The target is H/ACA ribonucleoprotein complex subunit GAR1, from Halobacteriales.

Target sequence: MKRAGDVVRSAQGLAIVRCPDDDHPDIGAEVVDERLTDVGRVVDVFGPVSKPYLAVTPDDATPAELLGAKLYVR

Starting minibinder: SLEDLLERVREKVERRGVSKPVEVFTQQIDGFDPEEIKRRVRELLRELVGRDFEINLELFEIPEEDEPLGFILIKLIRRPR

Folding the sequences together gives this model.
């Protein structure tokens, strides 16, 4: 499992994820938490090339519930 | 740039390319001026009046070690009609 990053805030019902390095998942990638529970899907990648961020639309949880969560690419 | 972001949104809407229920556009903004950004987004919204979607935006910052990074997120929500 590859690390997607940490949820650092929310915006417009989306979880904003900070990637640990410049190797980011593609748009459309499914993401899970540490327990391998489905969290949602990457809908955008943005920010500096060396420090990418992800916008993730959650399946069930609200973005506030995800703050600080570690997410992984399925 | 902000101008590039707004053009991407306009092109998506005008080409009838909004096929998903939700489309998201996010951009890092240098020289973060919320009032100027809101003005330019409002102008785009005026151009797109009467379409089958809503446009929501959020301006936000993410703290970093040296300085915060500023971002704008535009969310297009397609309504069934």
């Amino acid at each position: 499992m590859k690390r997607a990053g940490d949820v650092v805030r929310s915006a417009q019902g989306l979880a904003i994820v900070r990637c640990p390095d410049d190797d980011h998942p593609d748009i459309g990638a499914e993401v899970v938490d540490e327990r391998l529970t489905d969290v949602g899907r990457v809908v955008d990648v943005f920010g500096p090339v060396s420090k990418p961020y992800l916008a993730v639309t959650p399946d069930d949880a609200t973005p506030a519930e995800l703050l600080g969560a570690k997410l992984y690419v399925r | 740039s902000l101008e590039d972001l707004l053009e991407r949104v306009r092109e998506k809407v005008e080409r009838r390319g909004v096929s998903k229920p939700v489309e998201v556009f996010t951009q890092q903004i240098d020289g973060f001026d919320p009032e100027e950004i809101k003005r330019r987004v409002r102008e785009l919204l005026r151009e797109l009046v009467g379409r089958d979607f809503e446009i929501n935006l959020e301006l936000f910052e993410i703290p970093e070690e040296d300085e915060p990074l500023g971002f704008i997120l535009i969310k297009l929500i397609r309504r069934p009609r």

All structures and changes in binding here come from computation, not from experiment.

What happens when the starting binder takes E58K+F71T, on its second and third strands?

Result: Predicted affinity decreases. Originally, E58 forms a salt bridge with target R9, while F71 rests against target F46, G47 and Y53. The mutant cannot be placed reliably on the target. Charge repulsion and the missing ring are both plausible causes, and the starting design remains the current lead.

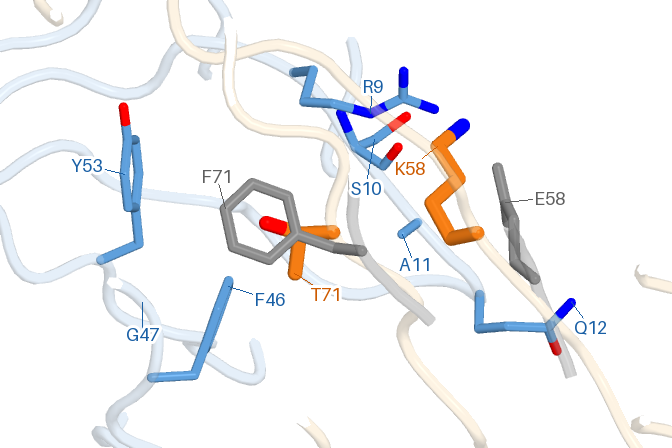
E58K+F71T is overlaid on the earlier pose, with old side chains gray, new ones orange and target residues, including R9, Q12, F46 and Y53, blue. Throughout, dashed lines are the polar contacts of just the one model drawn; the text counts only contacts that most of the models share.

How does the binder fare with E58L+K75N, on the same strands?

Result: This mutant is far inferior by the score. E58 and K75 each hydrogen-bond to the backbone of target Q12. Leucine's side chain cannot do that, and asparagine may be too short to reach, but without a dependable model of the complex neither explanation can be checked.

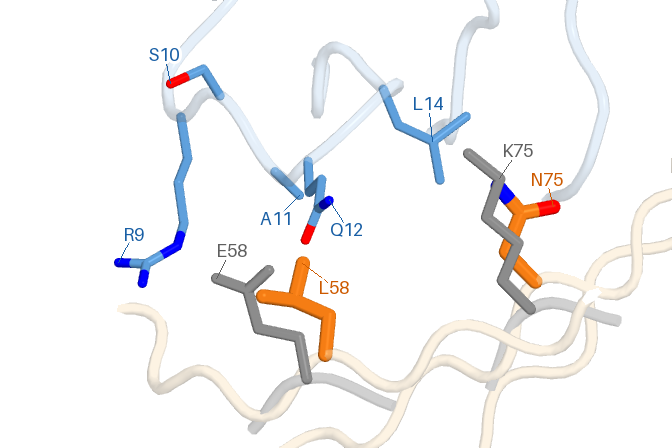
E58L+K75N is shown with target R9, A11, Q12 and L14.

What does E67G do in a binder loop?

Result: It is expected to enhance affinity, and the mutant becomes the current lead. Neither glutamate nor glycine touches the target steadily, and binder F71 loses its contact with target G47, so the contacts offer no clear explanation. Glycine may let the loop bend more comfortably.

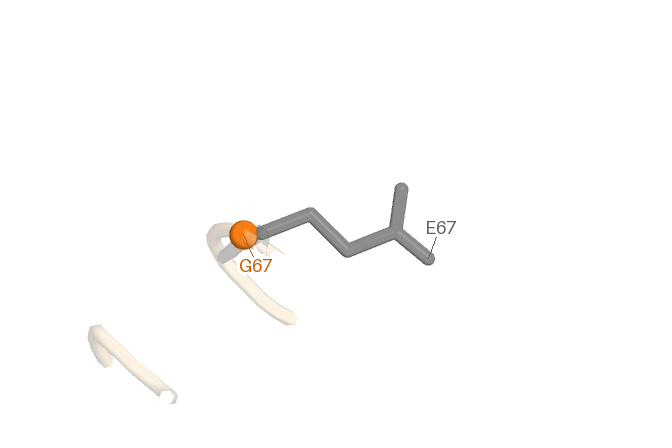
E67G is shown with no target residue near enough to draw.

With G67 in place, what if E58Q removes a charge from the second strand?

Result: Predicted affinity is about the same, and the edit is not kept. Glutamine gives up the salt bridge to target R9 but still packs against target A11 and Q12 and bonds to the latter's backbone. Binder E61 also gains a backbone hydrogen bond to target R9. The salt bridge therefore seems dispensable when these other contacts are available.

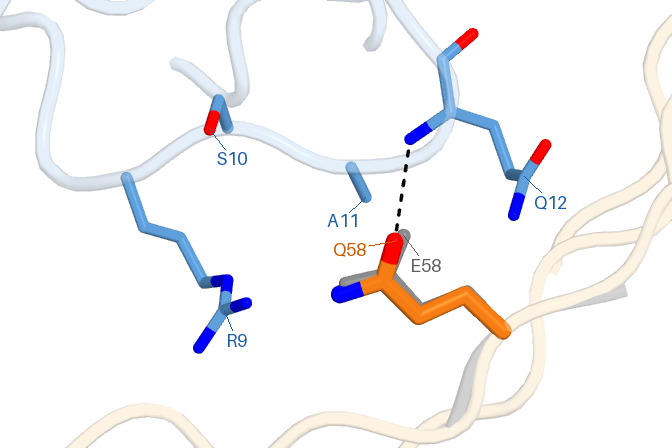
E58Q appears beside target R9, S10, A11 and Q12.

How does F71I, which trades a ring for a branched chain, affect the third strand?

Result: Predicted affinity decreases sharply. Phenylalanine touches target F46 and Y53, whereas isoleucine reaches only F46. Nearby, binder F60 loses target F46, and binder I62 loses target V8. This aromatic patch appears to need the ring's reach and flat shape as well as its hydrophobicity.

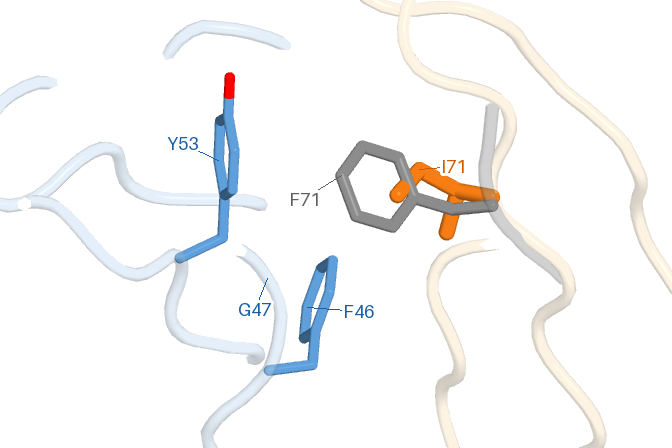
F71I is drawn with target F46, G47 and Y53.

What follows from E64M in the binder's loop?

Result: The mutant is roughly level by the score, so the current lead stands. E64 forms salt bridges with target R18 and K51 and a hydrogen bond with target Y53. Methionine instead lies against K51 and Y53. Packing by its long, flexible chain may make up for the lost polar contacts.

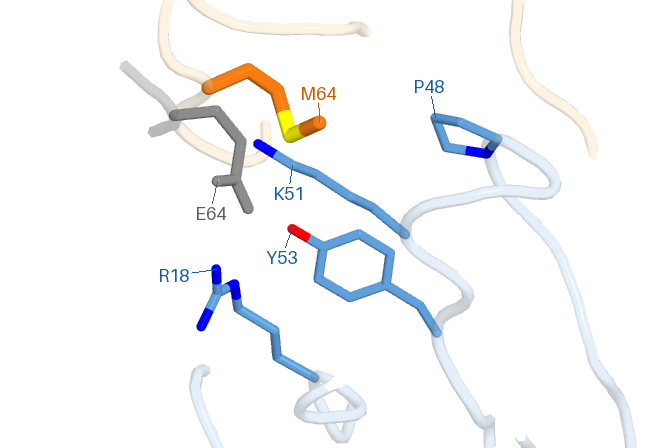
E64M is shown among target R18, P48, K51 and Y53.

And what about E64L at the same position?

Result: It is expected to reduce affinity greatly. Leucine packs against target Y53 but loses the salt bridges and, unlike methionine, makes no contact with target K51. Shorter and branched, it probably cannot span the site well enough to compensate.

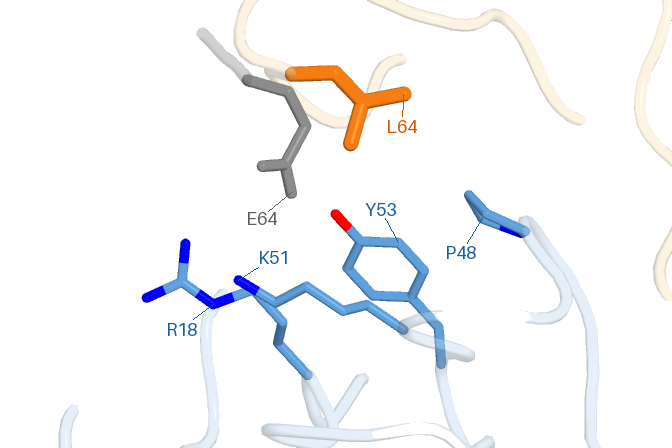
E64L is drawn with target R18, P48, K51 and Y53.

Where does Q28L+E61P, on the first and second strands, leave the binder?

Result: It is far inferior to the current lead by the score. Before the edits, Q28 leans on target P48 and E61 only grazes target R9. The mutant has no trustworthy bound arrangement, and this pair alone cannot tell us which edit is responsible.

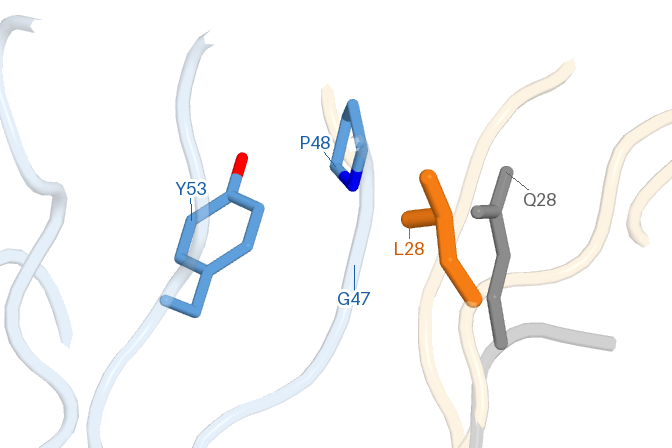
Q28L is shown near target G47, P48 and Y53.

What, then, does E61P do alone?

Result: Predicted affinity again decreases steeply, with no reliable placement on the target. Since the glutamate hardly meets target R9, the likelier problem is the backbone: proline lacks an amide hydrogen and tends to distort strands. E61P is enough to account for the previous loss, leaving the effect of Q28L unknown.

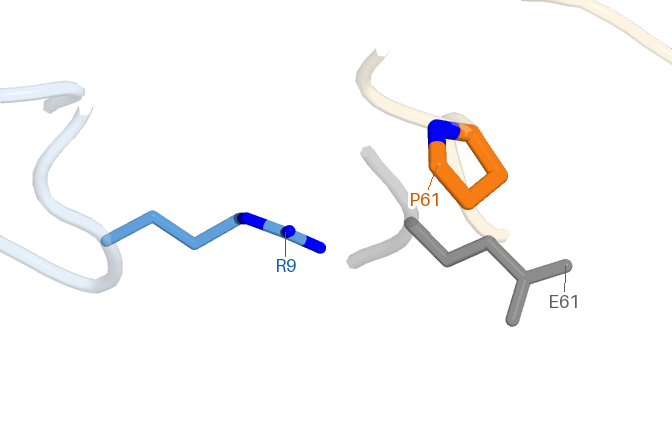
E61P appears next to target R9.

Back in the loop, how does E64I compare with the current lead?

Result: It is inferior by the score. Isoleucine merely brushes target Y53 and offers nothing in place of the salt bridges to target R18 and K51. Binder L69 also loses its packing against Y53. As with leucine, a branched hydrophobic chain seems poorly suited here, although the penalty is smaller.

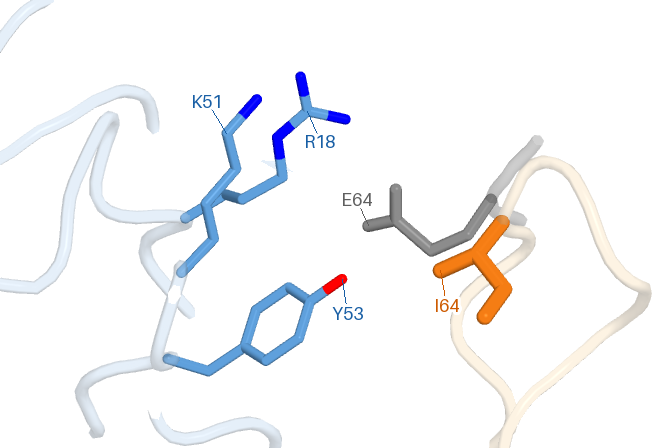
E64I is shown with target R18, K51 and Y53.

What comes of T26I+I62Y, on the first and second strands?

Result: The pair is expected to reduce affinity substantially. T26 hydrogen-bonds to target D44 and touches target F46, while I62 fits against target V8, R9 and Y53. Tyrosine might crowd that space, or threonine's hydroxyl might be missed. The mutant's position is too uncertain to decide.

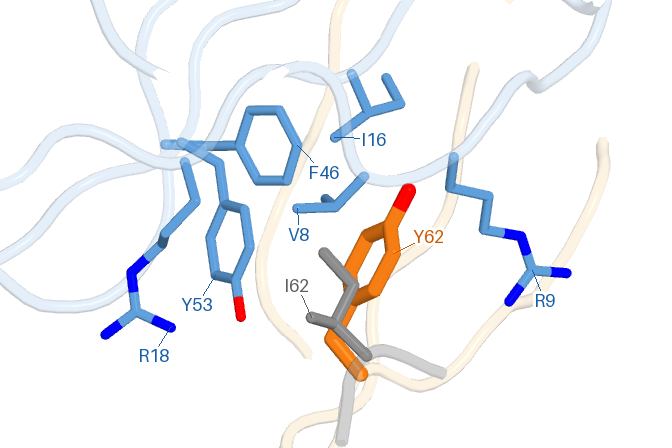
I62Y is drawn among target V8, R9, I16, R18, F46 and Y53.

What if F71N puts a small polar side chain on the third strand?

Result: Predicted affinity decreases. Asparagine keeps contact with target F46 but, like isoleucine, loses target Y53, again suggesting that the ring matters. Elsewhere, the salt bridge from binder E58 to target R9 disappears, and one forms between binder R16 and target D44. Such shifts might explain why the loss is milder than with F71I.

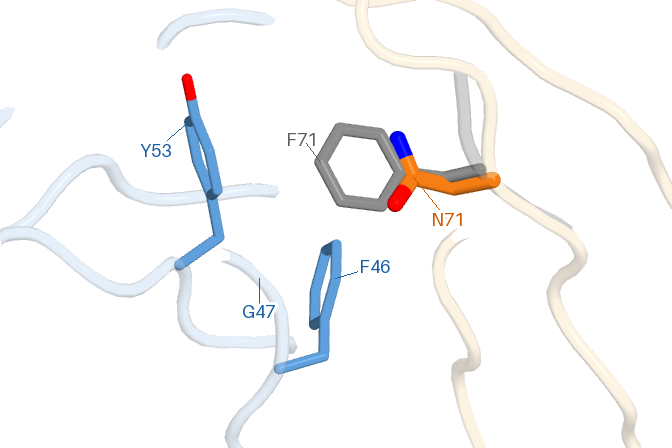
F71N appears with target F46, G47 and Y53.

Does moving a side-chain branch with L69I, also on the third strand, make a difference?

Result: Expected affinity is essentially unchanged, and leucine stays. L69 packs against target P48 and Y53, which isoleucine only skims, while binder F71 regains target G47. This position seems to tolerate a somewhat looser fit.

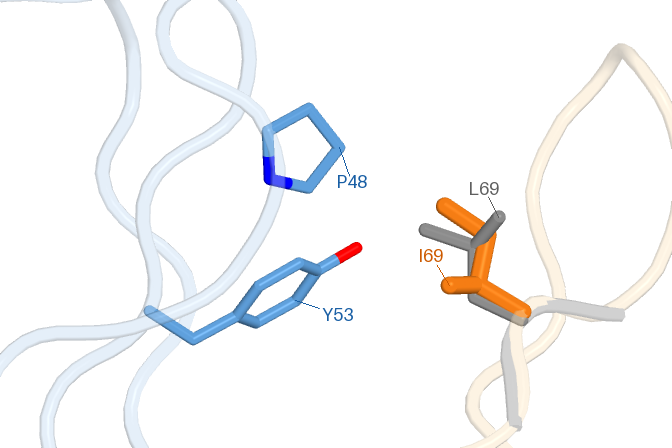
L69I is shown beside target P48 and Y53.

What is the effect of E7R+L59I, in the first helix and second strand?

Result: The mutant is superior by the score and becomes the current lead, adding both edits to E67G. Neither position makes lasting contact with the target, before or after. Binder F71 picks up target G47, and binder Q28 lets go of target P48. The benefit may be indirect, through charge or strand preference, and cannot be assigned to either edit.

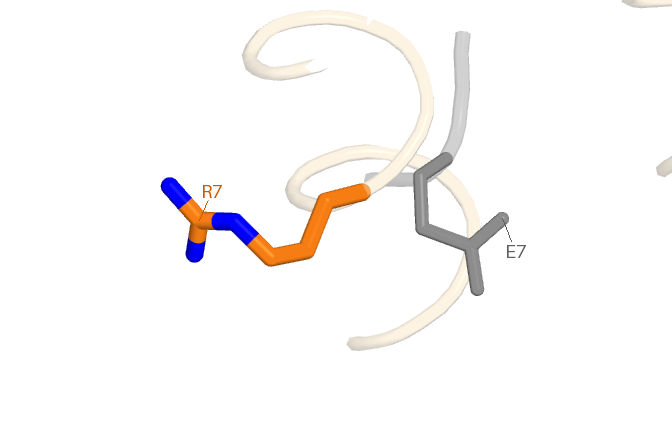
E7R is shown with no target residue within drawing range.

On this background, what does E64Q do by keeping the side chain's shape and removing its charge?

Result: Predicted affinity decreases markedly. The salt bridges to target R18 and K51 vanish, and the hydrogen bond to target Y53 gives way to a glancing touch. Taken together, the mutants at this position suggest that it needs either a negative charge or packing like methionine's, and glutamine supplies neither.

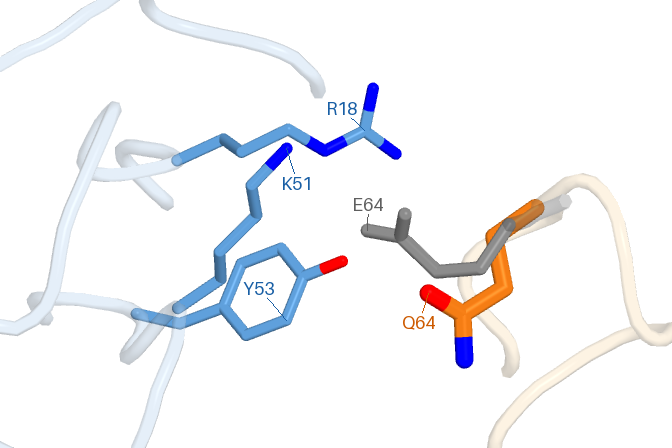
E64Q is drawn with target R18, K51 and Y53.

How does the current lead respond to T26I alone, on the first strand?

Result: The edit is expected to enhance affinity greatly, and it is kept. Isoleucine loses the side-chain hydrogen bond to target D44 but retains the backbone bond and the packing against target F46. It suits a strand and probably covers that ring better than threonine does.

Contacts also shift around it. Binder K12 replaces binder R8 in a salt bridge with target D44 and bonds to the backbone of target V45. Binder R16 settles against target I27, while binder L57 loses its backbone bond to target Q12. The earlier loss with T26I+I62Y now points toward I62Y, although the backgrounds differ.

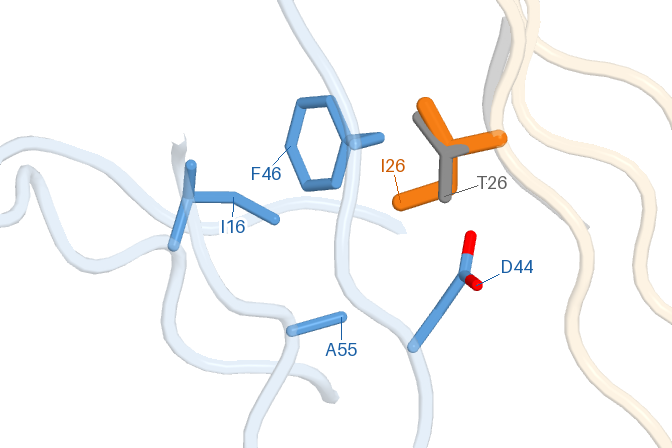
T26I is shown with target I16, D44, F46 and A55.

The best design overall carries E7R+T26I+L59I+E67G. It is far superior to the start by the score, and its interface is predicted with confidence.

Final sequence: SLEDLLRRVREKVERRGVSKPVEVFIQQIDGFDPEEIKRRVRELLRELVGRDFEINLEIFEIPEEDGPLGFILIKLIRRPR

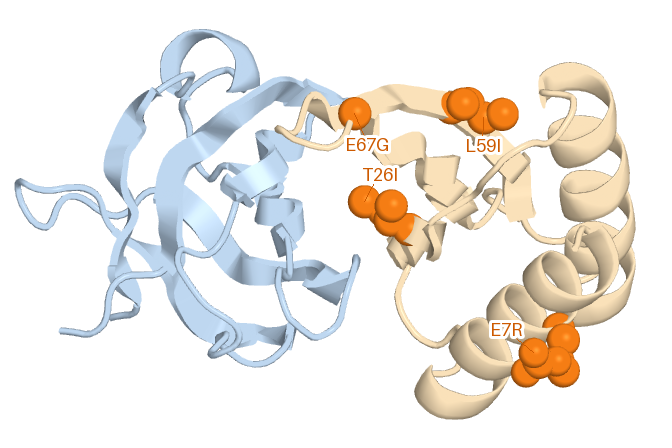
The whole final complex shows the target in pale blue and the binder in pale orange, with side chains that differ from the start as orange spheres.

So what does this target want from a binder? The predictions favor a hydrophobic sheet face centred on target F46. Binder I26, F60 and F71 all meet that ring, and an aromatic side chain at 71 also reaches target Y53, alongside binder I62 and L69. Binder V24 covers target L14 and V43.

Around this patch, they favor matched polar partners: binder E64 for target R18, K51 and Y53, and basic K12 and R16 on the binder's helix for target D44. Target Q12 takes hydrogen bonds from binder K75 and from glutamate or glutamine at binder position 58. Away from the interface, the binder's G67 and its R7 and I59 pair are preferred.

The predictions argue against proline at binder position 61, smaller replacements for F71 and, less certainly, tyrosine at 62. At 64, methionine is tolerated, but leucine, isoleucine and glutamine are all expected to reduce affinity.